The binder covered a patch of ferredoxin made up of a cysteine-bearing loop, a short helix with the loop that follows it, and the acidic end of the chain. All structures and binding effects described here were computed, and none were measured.

The target sequence: MPKVTFLIDNKTAEAQDGELLREVCQKNDFTLPFGCENGLCGTCLVAIKSGAEHLSPKTDQEKETLDVLMAYEDQRLACQCRVRGGDVTFDLE

The starting design, a 91-residue minibinder: QSLEEKLRIFQNEIVFFREKLKFFSKRGSRKDKNLRKLRRLFIRYNDSLFKMMEYIKEGDDKKAFNEYLELEYLIKELYKLIEKLYKEILQ

Predicted complex (target, then binder):
Amino acid sequence: MPKVTFLIDNKTAEAQDGELLREVCQKNDFTLPFGCENGLCGTCLVAIKSGAEHLSPKTDQEKETLDVLMAYEDQRLACQCRVRGGDVTFDLE
Amino acid sequence: QSLEEKLRIFQNEIVFFREKLKFFSKRGSRKDKNLRKLRRLFIRYNDSLFKMMEYIKEGDDKKAFNEYLELEYLIKELYKLIEKLYKEILQ
Repeated sequence: MPKVTFLIDNKTAEAQDGELLREVCQKNDFTLPFGCENGLCGTCLVAIKSGAEHLSPKTDQEKETLDVLMAYEDQRLACQCRVRGGDVTFDLE
Repeated sequence: QSLEEKLRIFQNEIVFFREKLKFFSKRGSRKDKNLRKLRRLFIRYNDSLFKMMEYIKEGDDKKAFNEYLELEYLIKELYKLIEKLYKEILQ
């Protein structure tokens, strides 16, 4: 089962394979805010520290929003991510 | 000014703020506290702008007005922070 670690909370949780990262965060009370949840606002922007290959591909809306925000190459919108096939570690910055 | 006119002003300002975010992102450290704040304020601006647009479409003038108030606050904070970032470059 994938393990998801959020460095701000110093917390690790188990995820079901293919589970939405937002649901993993919310079920385990991670301190990550969510806004629109449709990849439009950028409120859930995170930096992936390891395991980016275990996240679903960027959606088209996510790519557009990340460009608008001048996001770094290691950043994603958590509301657009599913965890599959391995562990993921992320941080707010 | 109507909420629709205010919305157009906010939509025009986002272009300027994004260009400033781009300018400082290319020149500053990723760990610079003021640059991180600039991105976060821009994210809040983007969020409130989308919400205001949706509330106007739905005819929810009260919620649209609340987003207008947030955007007015954010514009002031964004300009103050941009000025602060310019001073960091010019010193």

The binder's first helix lay against the target's Asp67 to Met70, and its second ran past the target's Leu40 to Thr43, Leu69 and Glu93. Each candidate was made from the incumbent, the best design so far, and compared with it. Below, changed residues are always the binder's, and the residues they touch are the target's.

The first candidate was Leu21→Trp/Arg40→Tyr. Leu21 had rested on Leu69 and Met70, while Arg40 had formed a salt bridge with Glu93 and hydrogen bonds to the backbone of Leu45 and Leu92. A much weaker binder was expected. No reliable binding arrangement emerged, so crowding by the rings and loss of the charge pair were only possible explanations.

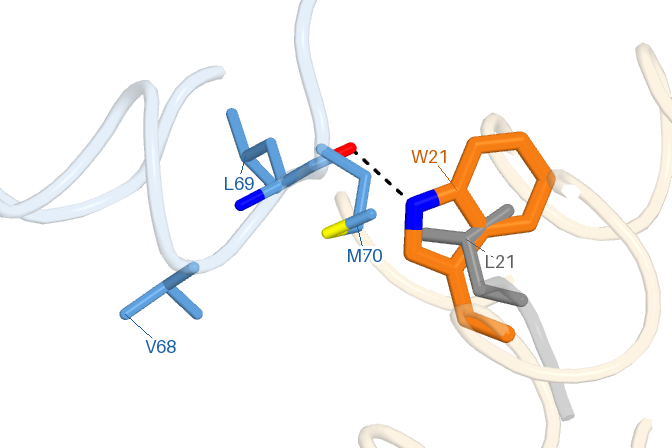
Leu21→Trp beside the target's Val68, Leu69 and Met70, with the old side chain gray, the new one orange and target residues blue. Here and below, any dashes link polar atoms that lie close in one sampled model; the discussion ignores those that don't recur across predictions.

Arg40→Lys/Phe50→Tyr replaced the same arginine and a ring that lay on Leu40. This candidate was expected to bind more weakly. Tyr50 touched Cys36 and Leu40, but Lys40 found no lasting partner, suggesting that charge alone could not replace arginine's reach and hydrogen bonding.

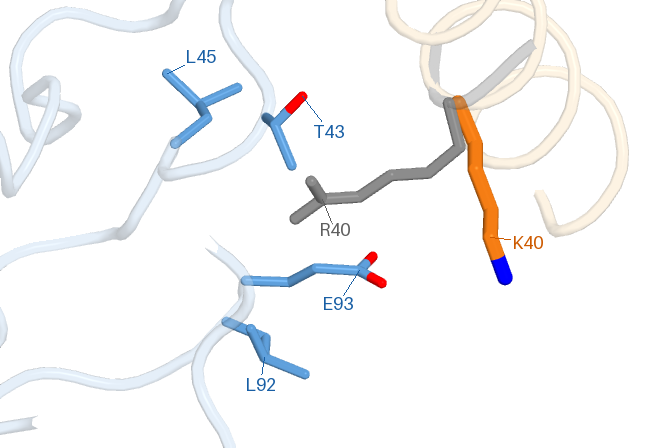
Arg40→Lys with the target's Thr43, Leu45, Leu92 and Glu93.

Asp47→Ala removed a carboxylate that had sat against Cys41. The prediction was for a stronger binder, and it became the incumbent. Ala47 only grazed Cys41 and Thr43, while the binder's Arg18 gained contact with Met70 and its Asn46 with Leu69, though some other contacts lapsed. The likely benefit was no longer burying a charge without a partner.

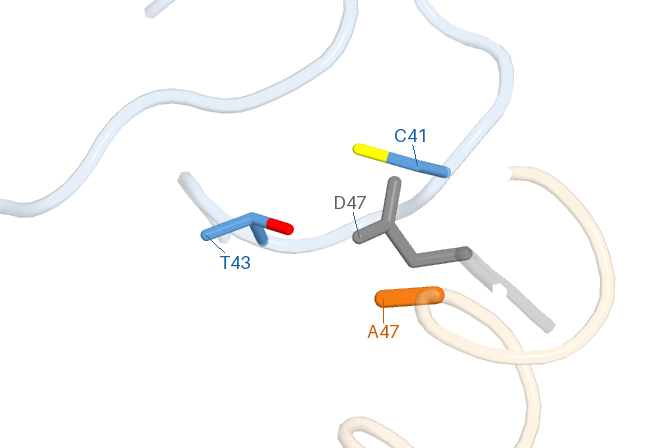
Asp47→Ala with the target's Cys41 and Thr43.

Phe42→Leu/Ile43→Val shortened side chains that had touched Leu69 and Leu45, respectively. The result was expected to be a weaker binder. Both new residues settled on Leu69, perhaps covering this hydrophobic area less fully.

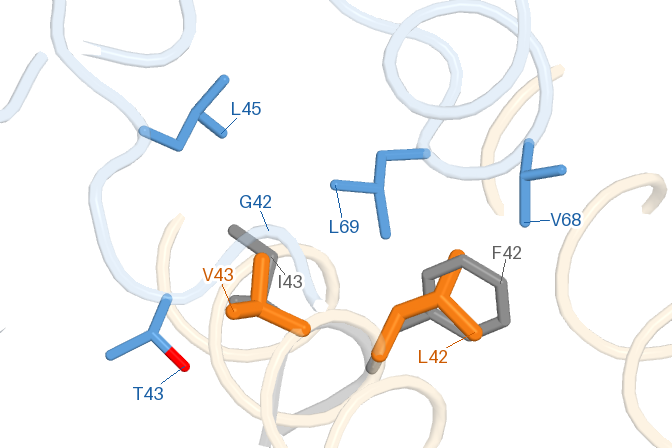
Phe42→Leu and Ile43→Val with the target's Gly42, Thr43, Leu45, Val68 and Leu69.

In Lys22→Val/Phe42→Leu, the outgoing lysine had leaned on Met70 and the phenylalanine on Leu69. Predicted binding was much weaker. Val22 kept Met70, but Leu42 only brushed Val68 and Leu69, and the binder's Arg18 lost its hydrogen bond to the Val68 backbone. The ring may have helped seat the neighboring side chains.

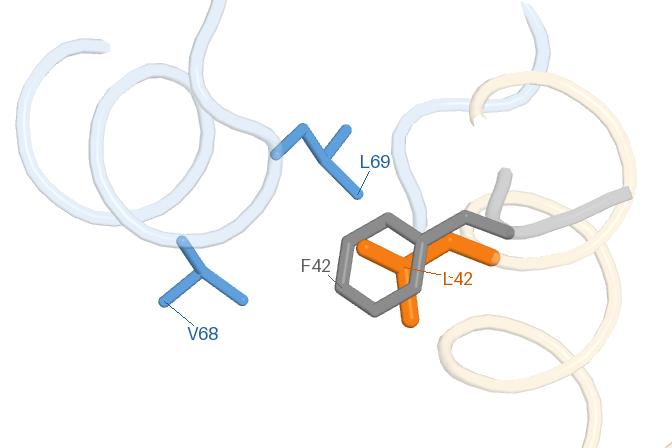
Phe42→Leu with the target's Val68 and Leu69.

Ile43→Val/Lys63→Asn altered a contact with Leu45 and a third-helix residue that had no lasting target contact. Expected to be a stronger binder, it took over as incumbent. Val43 lightly touched Cys41, Gly42, Leu45 and Leu69, and Asn63 stayed clear of the target. The contacts did not explain the gain, but valine's success here cast suspicion on Phe42→Leu in the earlier pairing.

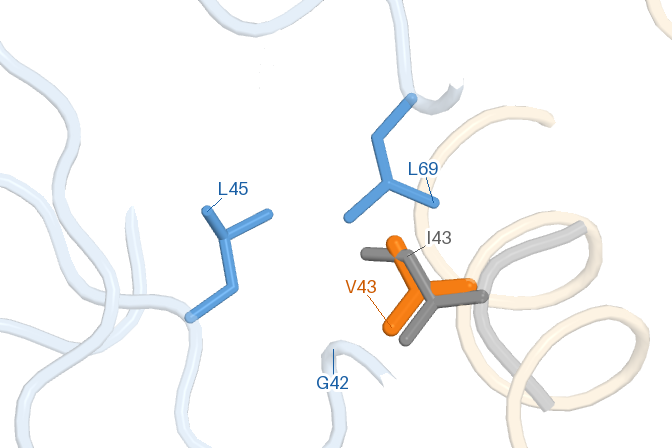
Ile43→Val with the target's Gly42, Leu45 and Leu69.

Next came Leu35→Lys/Asn46→Gln. Leu35 had skimmed Tyr72, and Asn46 had hydrogen-bonded to the Cys41 backbone while lying against Leu69. This was expected to be a far weaker binder. Lys35 still skimmed Tyr72, and Gln46 bonded to the backbone of Leu40 and Cys41 but left Leu69. The binder's Arg39 also lost its hydrogen bond to Tyr72, so the longer amide may have disturbed the fit.

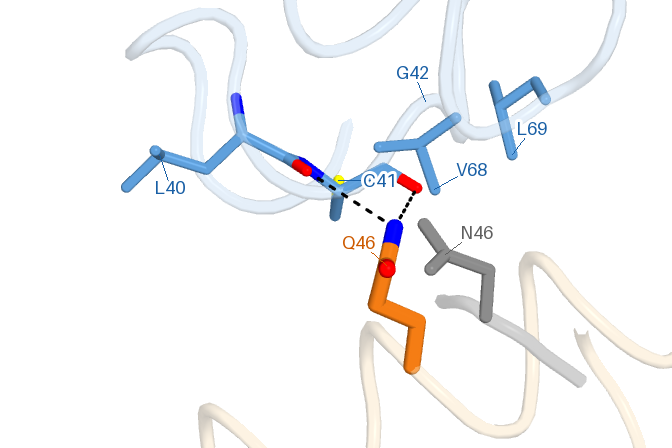
Asn46→Gln with the target's Leu40, Cys41, Gly42, Val68 and Leu69.

Phe42→Leu/Ala47→Ser changed residues resting on Leu69 and Cys41, respectively. The prediction was again for much weaker binding. Leu42 held Leu69 and Ser47 just reached Cys41 and Thr43, but the binder's Arg18 lost its Val68 hydrogen bond and its Asn46 slipped off Leu69. That echoed Lys22→Val/Phe42→Leu, leaving serine's share uncertain.

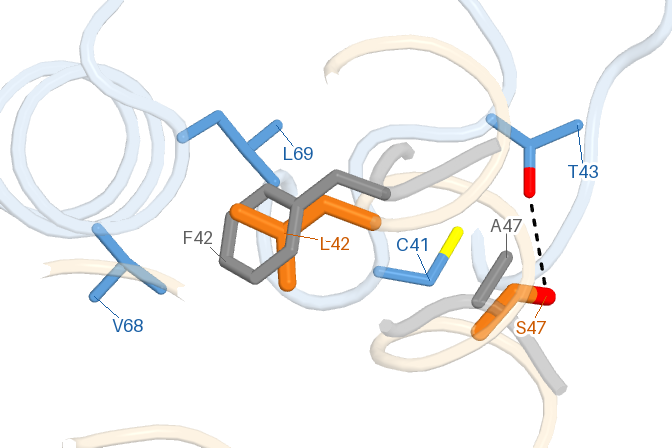
Phe42→Leu and Ala47→Ser with the target's Cys41, Thr43, Val68 and Leu69.

With Leu35→Tyr/Ala47→Glu, larger side chains replaced a faint contact with Tyr72 and the methyl group on Cys41. A far weaker binder was expected, and the model could not place it with confidence. Returning an acid to position 47 was a plausible cause, though the tyrosine could have contributed.

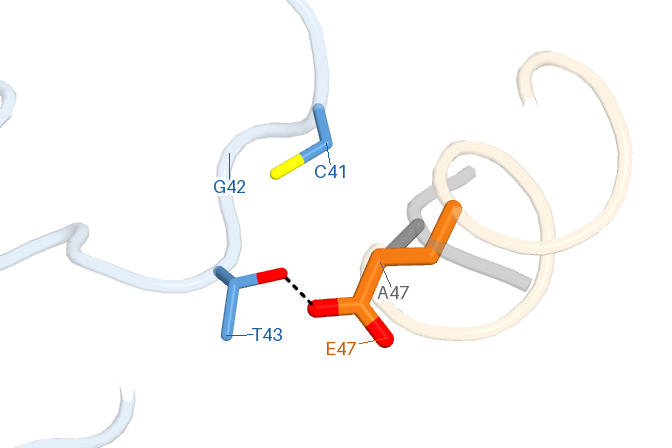
Ala47→Glu with the target's Cys41, Gly42 and Thr43.

Leu21→Gln/Arg40→Leu exchanged the residues that met Met70 and paired with Glu93. Binding was expected to weaken. Gln21 scarcely reached Leu69, and the binder's new Leu40 made no steady contact. Each site had probably received the opposite of the chemistry it suited, polar for nonpolar and nonpolar for charged.

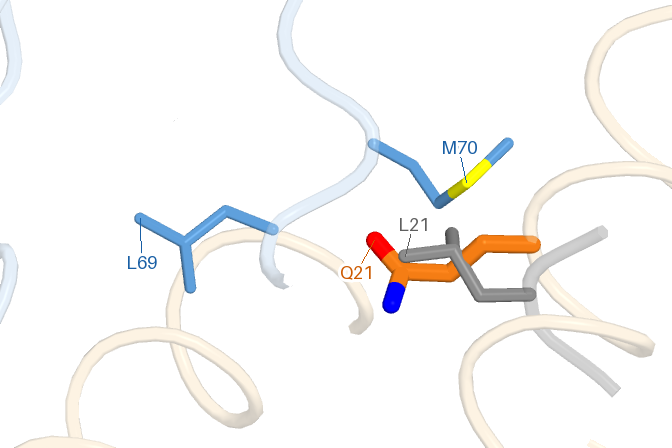
Leu21→Gln with the target's Leu69 and Met70.

Arg18→Phe/Arg40→His replaced two arginines. Arg18 had formed a salt bridge with Asp67, bonded to the backbone of Asp67 and Val68, and lain against Val68 and Met70; Arg40 had paired with Glu93. The candidate was expected to be a much weaker binder. It shifted on the target, with Phe18 keeping only Met70 and His40 hydrogen-bonding to Glu93, and the binder's Arg30 left Tyr72 and Asp74. Losing charged anchors likely allowed the drift.

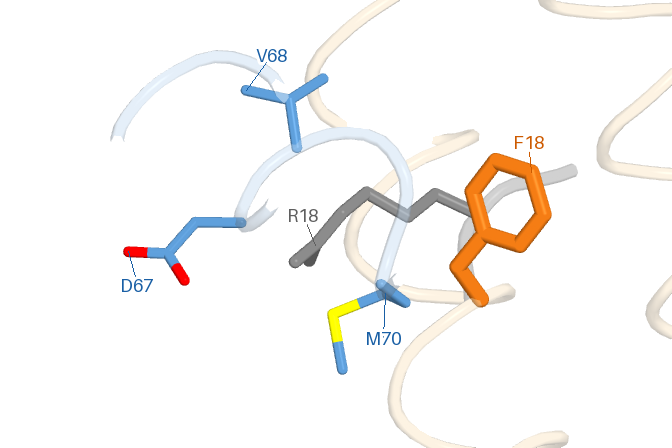
Arg18→Phe with the target's Asp67, Val68 and Met70.

Arg18→Tyr/Leu35→Phe put rings in place of that network around Asp67 and the light touch on Tyr72. A weaker binder was predicted. Tyr18 retained only Met70, and Phe35 had no steady partner. Fresh hydrophobic contacts with Met70 elsewhere apparently could not replace the arginine's polar bonds.

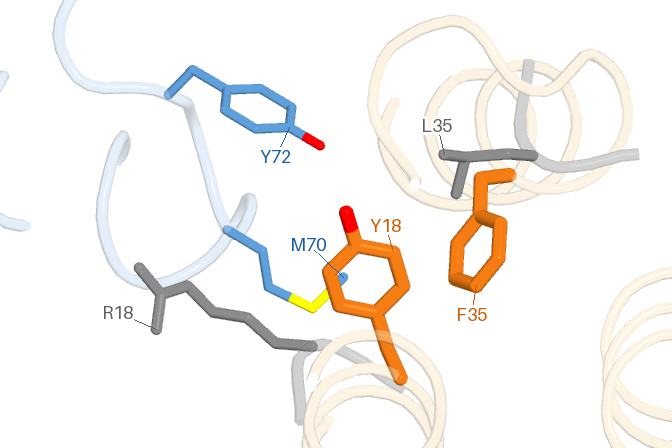
Arg18→Tyr and Leu35→Phe with the target's Met70 and Tyr72, the old binder laid onto the new pose.

In Lys22→Ile/Arg30→Lys, Lys22 had touched Met70, while Arg30, in a binder loop, had lain on Tyr72 and paired with Asp74 despite the like charge of nearby Lys49. The expectation was a far weaker binder. With no dependable pose, the cause stayed open: lysine lacks arginine's flat group for lying on a ring, and branched isoleucine can suit a helix less well.

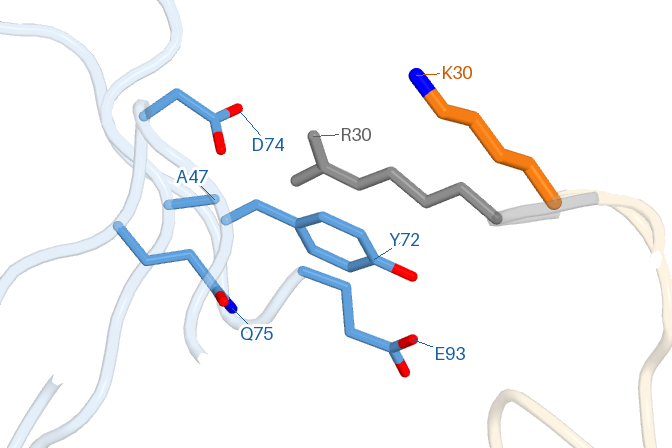
Arg30→Lys with the target's Ala47, Tyr72, Asp74, Gln75 and Glu93, the variant laid onto the earlier design's pose.

Arg18→Phe/Asn46→Ala replaced the side chains that hydrogen-bonded to the backbone at Asp67 and Val68 and at Cys41. Much weaker binding was expected. No convincing complex formed in the model, plausibly because both helices had lost a polar anchor.

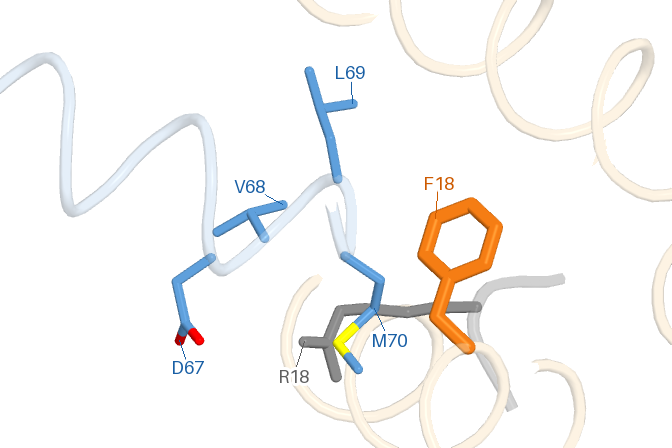
Arg18→Phe with the target's Asp67, Val68, Leu69 and Met70.

Lys22→Gly/Phe50→Tyr removed a side chain from Met70 and added a hydroxyl to the ring covering Cys36, Leu40 and Cys41. This candidate was expected to be a stronger binder and became the incumbent. Gly22 hardly touched Met70, and Tyr50 kept the same partners, so the contacts offered no clear reason. Tyrosine's success here did point to Arg40→Lys as the likelier liability in their earlier pairing.

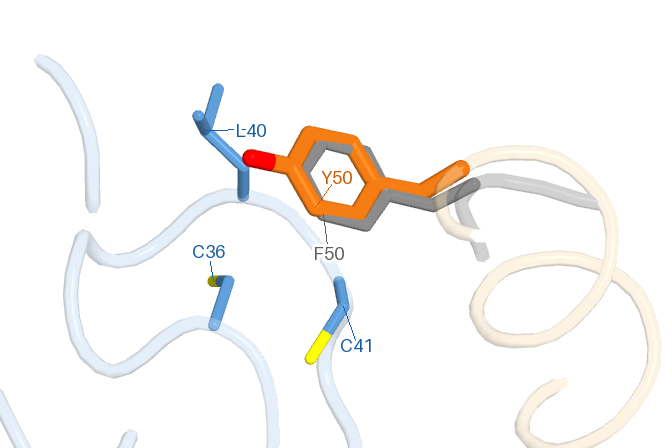
Phe50→Tyr with the target's Cys36, Leu40 and Cys41.

Arg36→Lys/Phe42→Leu changed a salt-bridge partner of Glu93 and the ring on Leu69. A much weaker binder was the prediction. Both new residues kept those contacts, yet the binder's Arg18 again lost its Val68 hydrogen bond, suggesting an indirect cost of removing the ring.

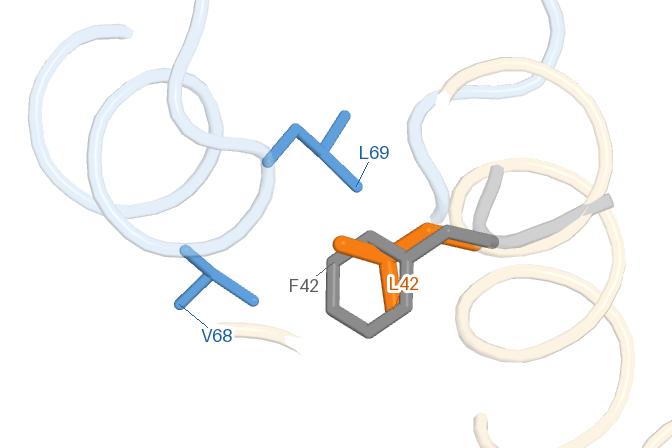
Phe42→Leu with the target's Val68 and Leu69.

Leu21→Ile/Ser25→Thr altered a contact with Met70 and a serine that had no lasting partner. It was expected to bind more strongly and replaced the incumbent. Ile21 stayed on Met70 and Thr25 just reached Tyr72. A snugger fit was possible, but neither change was tested alone.

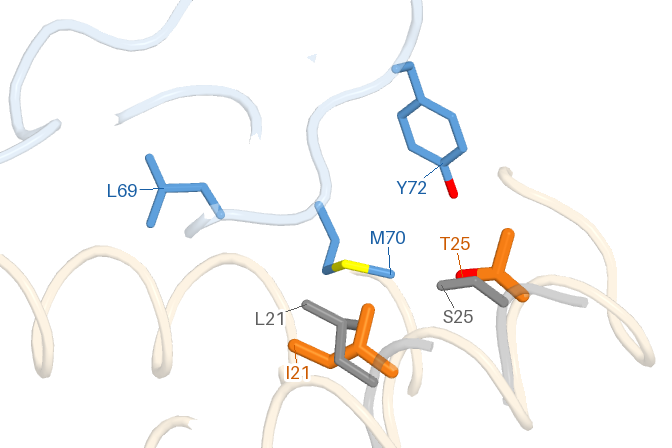
Leu21→Ile and Ser25→Thr with the target's Leu69, Met70 and Tyr72.

That candidate was the best overall, carrying Leu21→Ile/Lys22→Gly/Ser25→Thr/Ile43→Val/Asp47→Ala/Phe50→Tyr/Lys63→Asn. It had a confidently modelled interface and was expected to be a far stronger binder than the starting design.

Its sequence: QSLEEKLRIFQNEIVFFREKIGFFTKRGSRKDKNLRKLRRLFVRYNASLYKMMEYIKEGDDKNAFNEYLELEYLIKELYKLIEKLYKEILQ

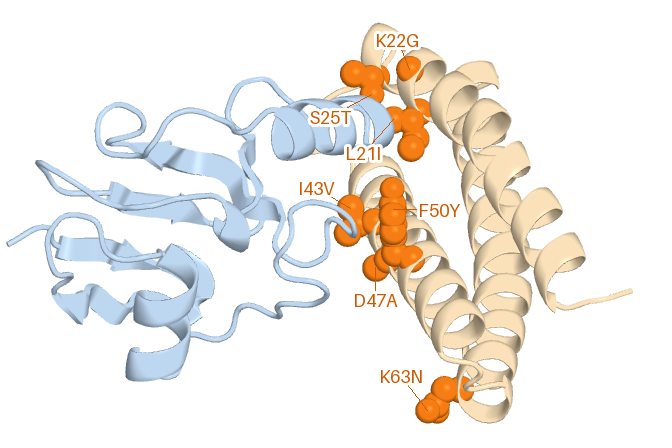
The whole final complex, with the target pale blue, the binder pale orange and side chains that differ from the start as orange spheres.

The predictions favored a hydrophobic center ringed by arginines. The binder's Arg18 met the target's Asp67 and nearby backbone, Arg30 met Tyr72 and Asp74, Arg39 met Tyr72 and the Met70 backbone, and Arg36 and Arg40 met Glu93. In the center, the favored binder residues were an aliphatic side chain at 21 on the target's Met70, phenylalanine at 42 and valine at 43 on its Leu69, asparagine at 46 bonding to its Cys41 backbone, alanine at 47 against Cys41, and an aromatic ring at 50 over its Leu40 and Cys41.

The predictions argued against an acid at binder position 47, leucine at 42, branched side chains at 22, and replacing Asn46 or the arginines at 18, 30, 36 and 40. Only Asp47→Ala was tested alone, so the other preferences rested on paired changes and were firmest where they recurred, at positions 18, 40 and 42.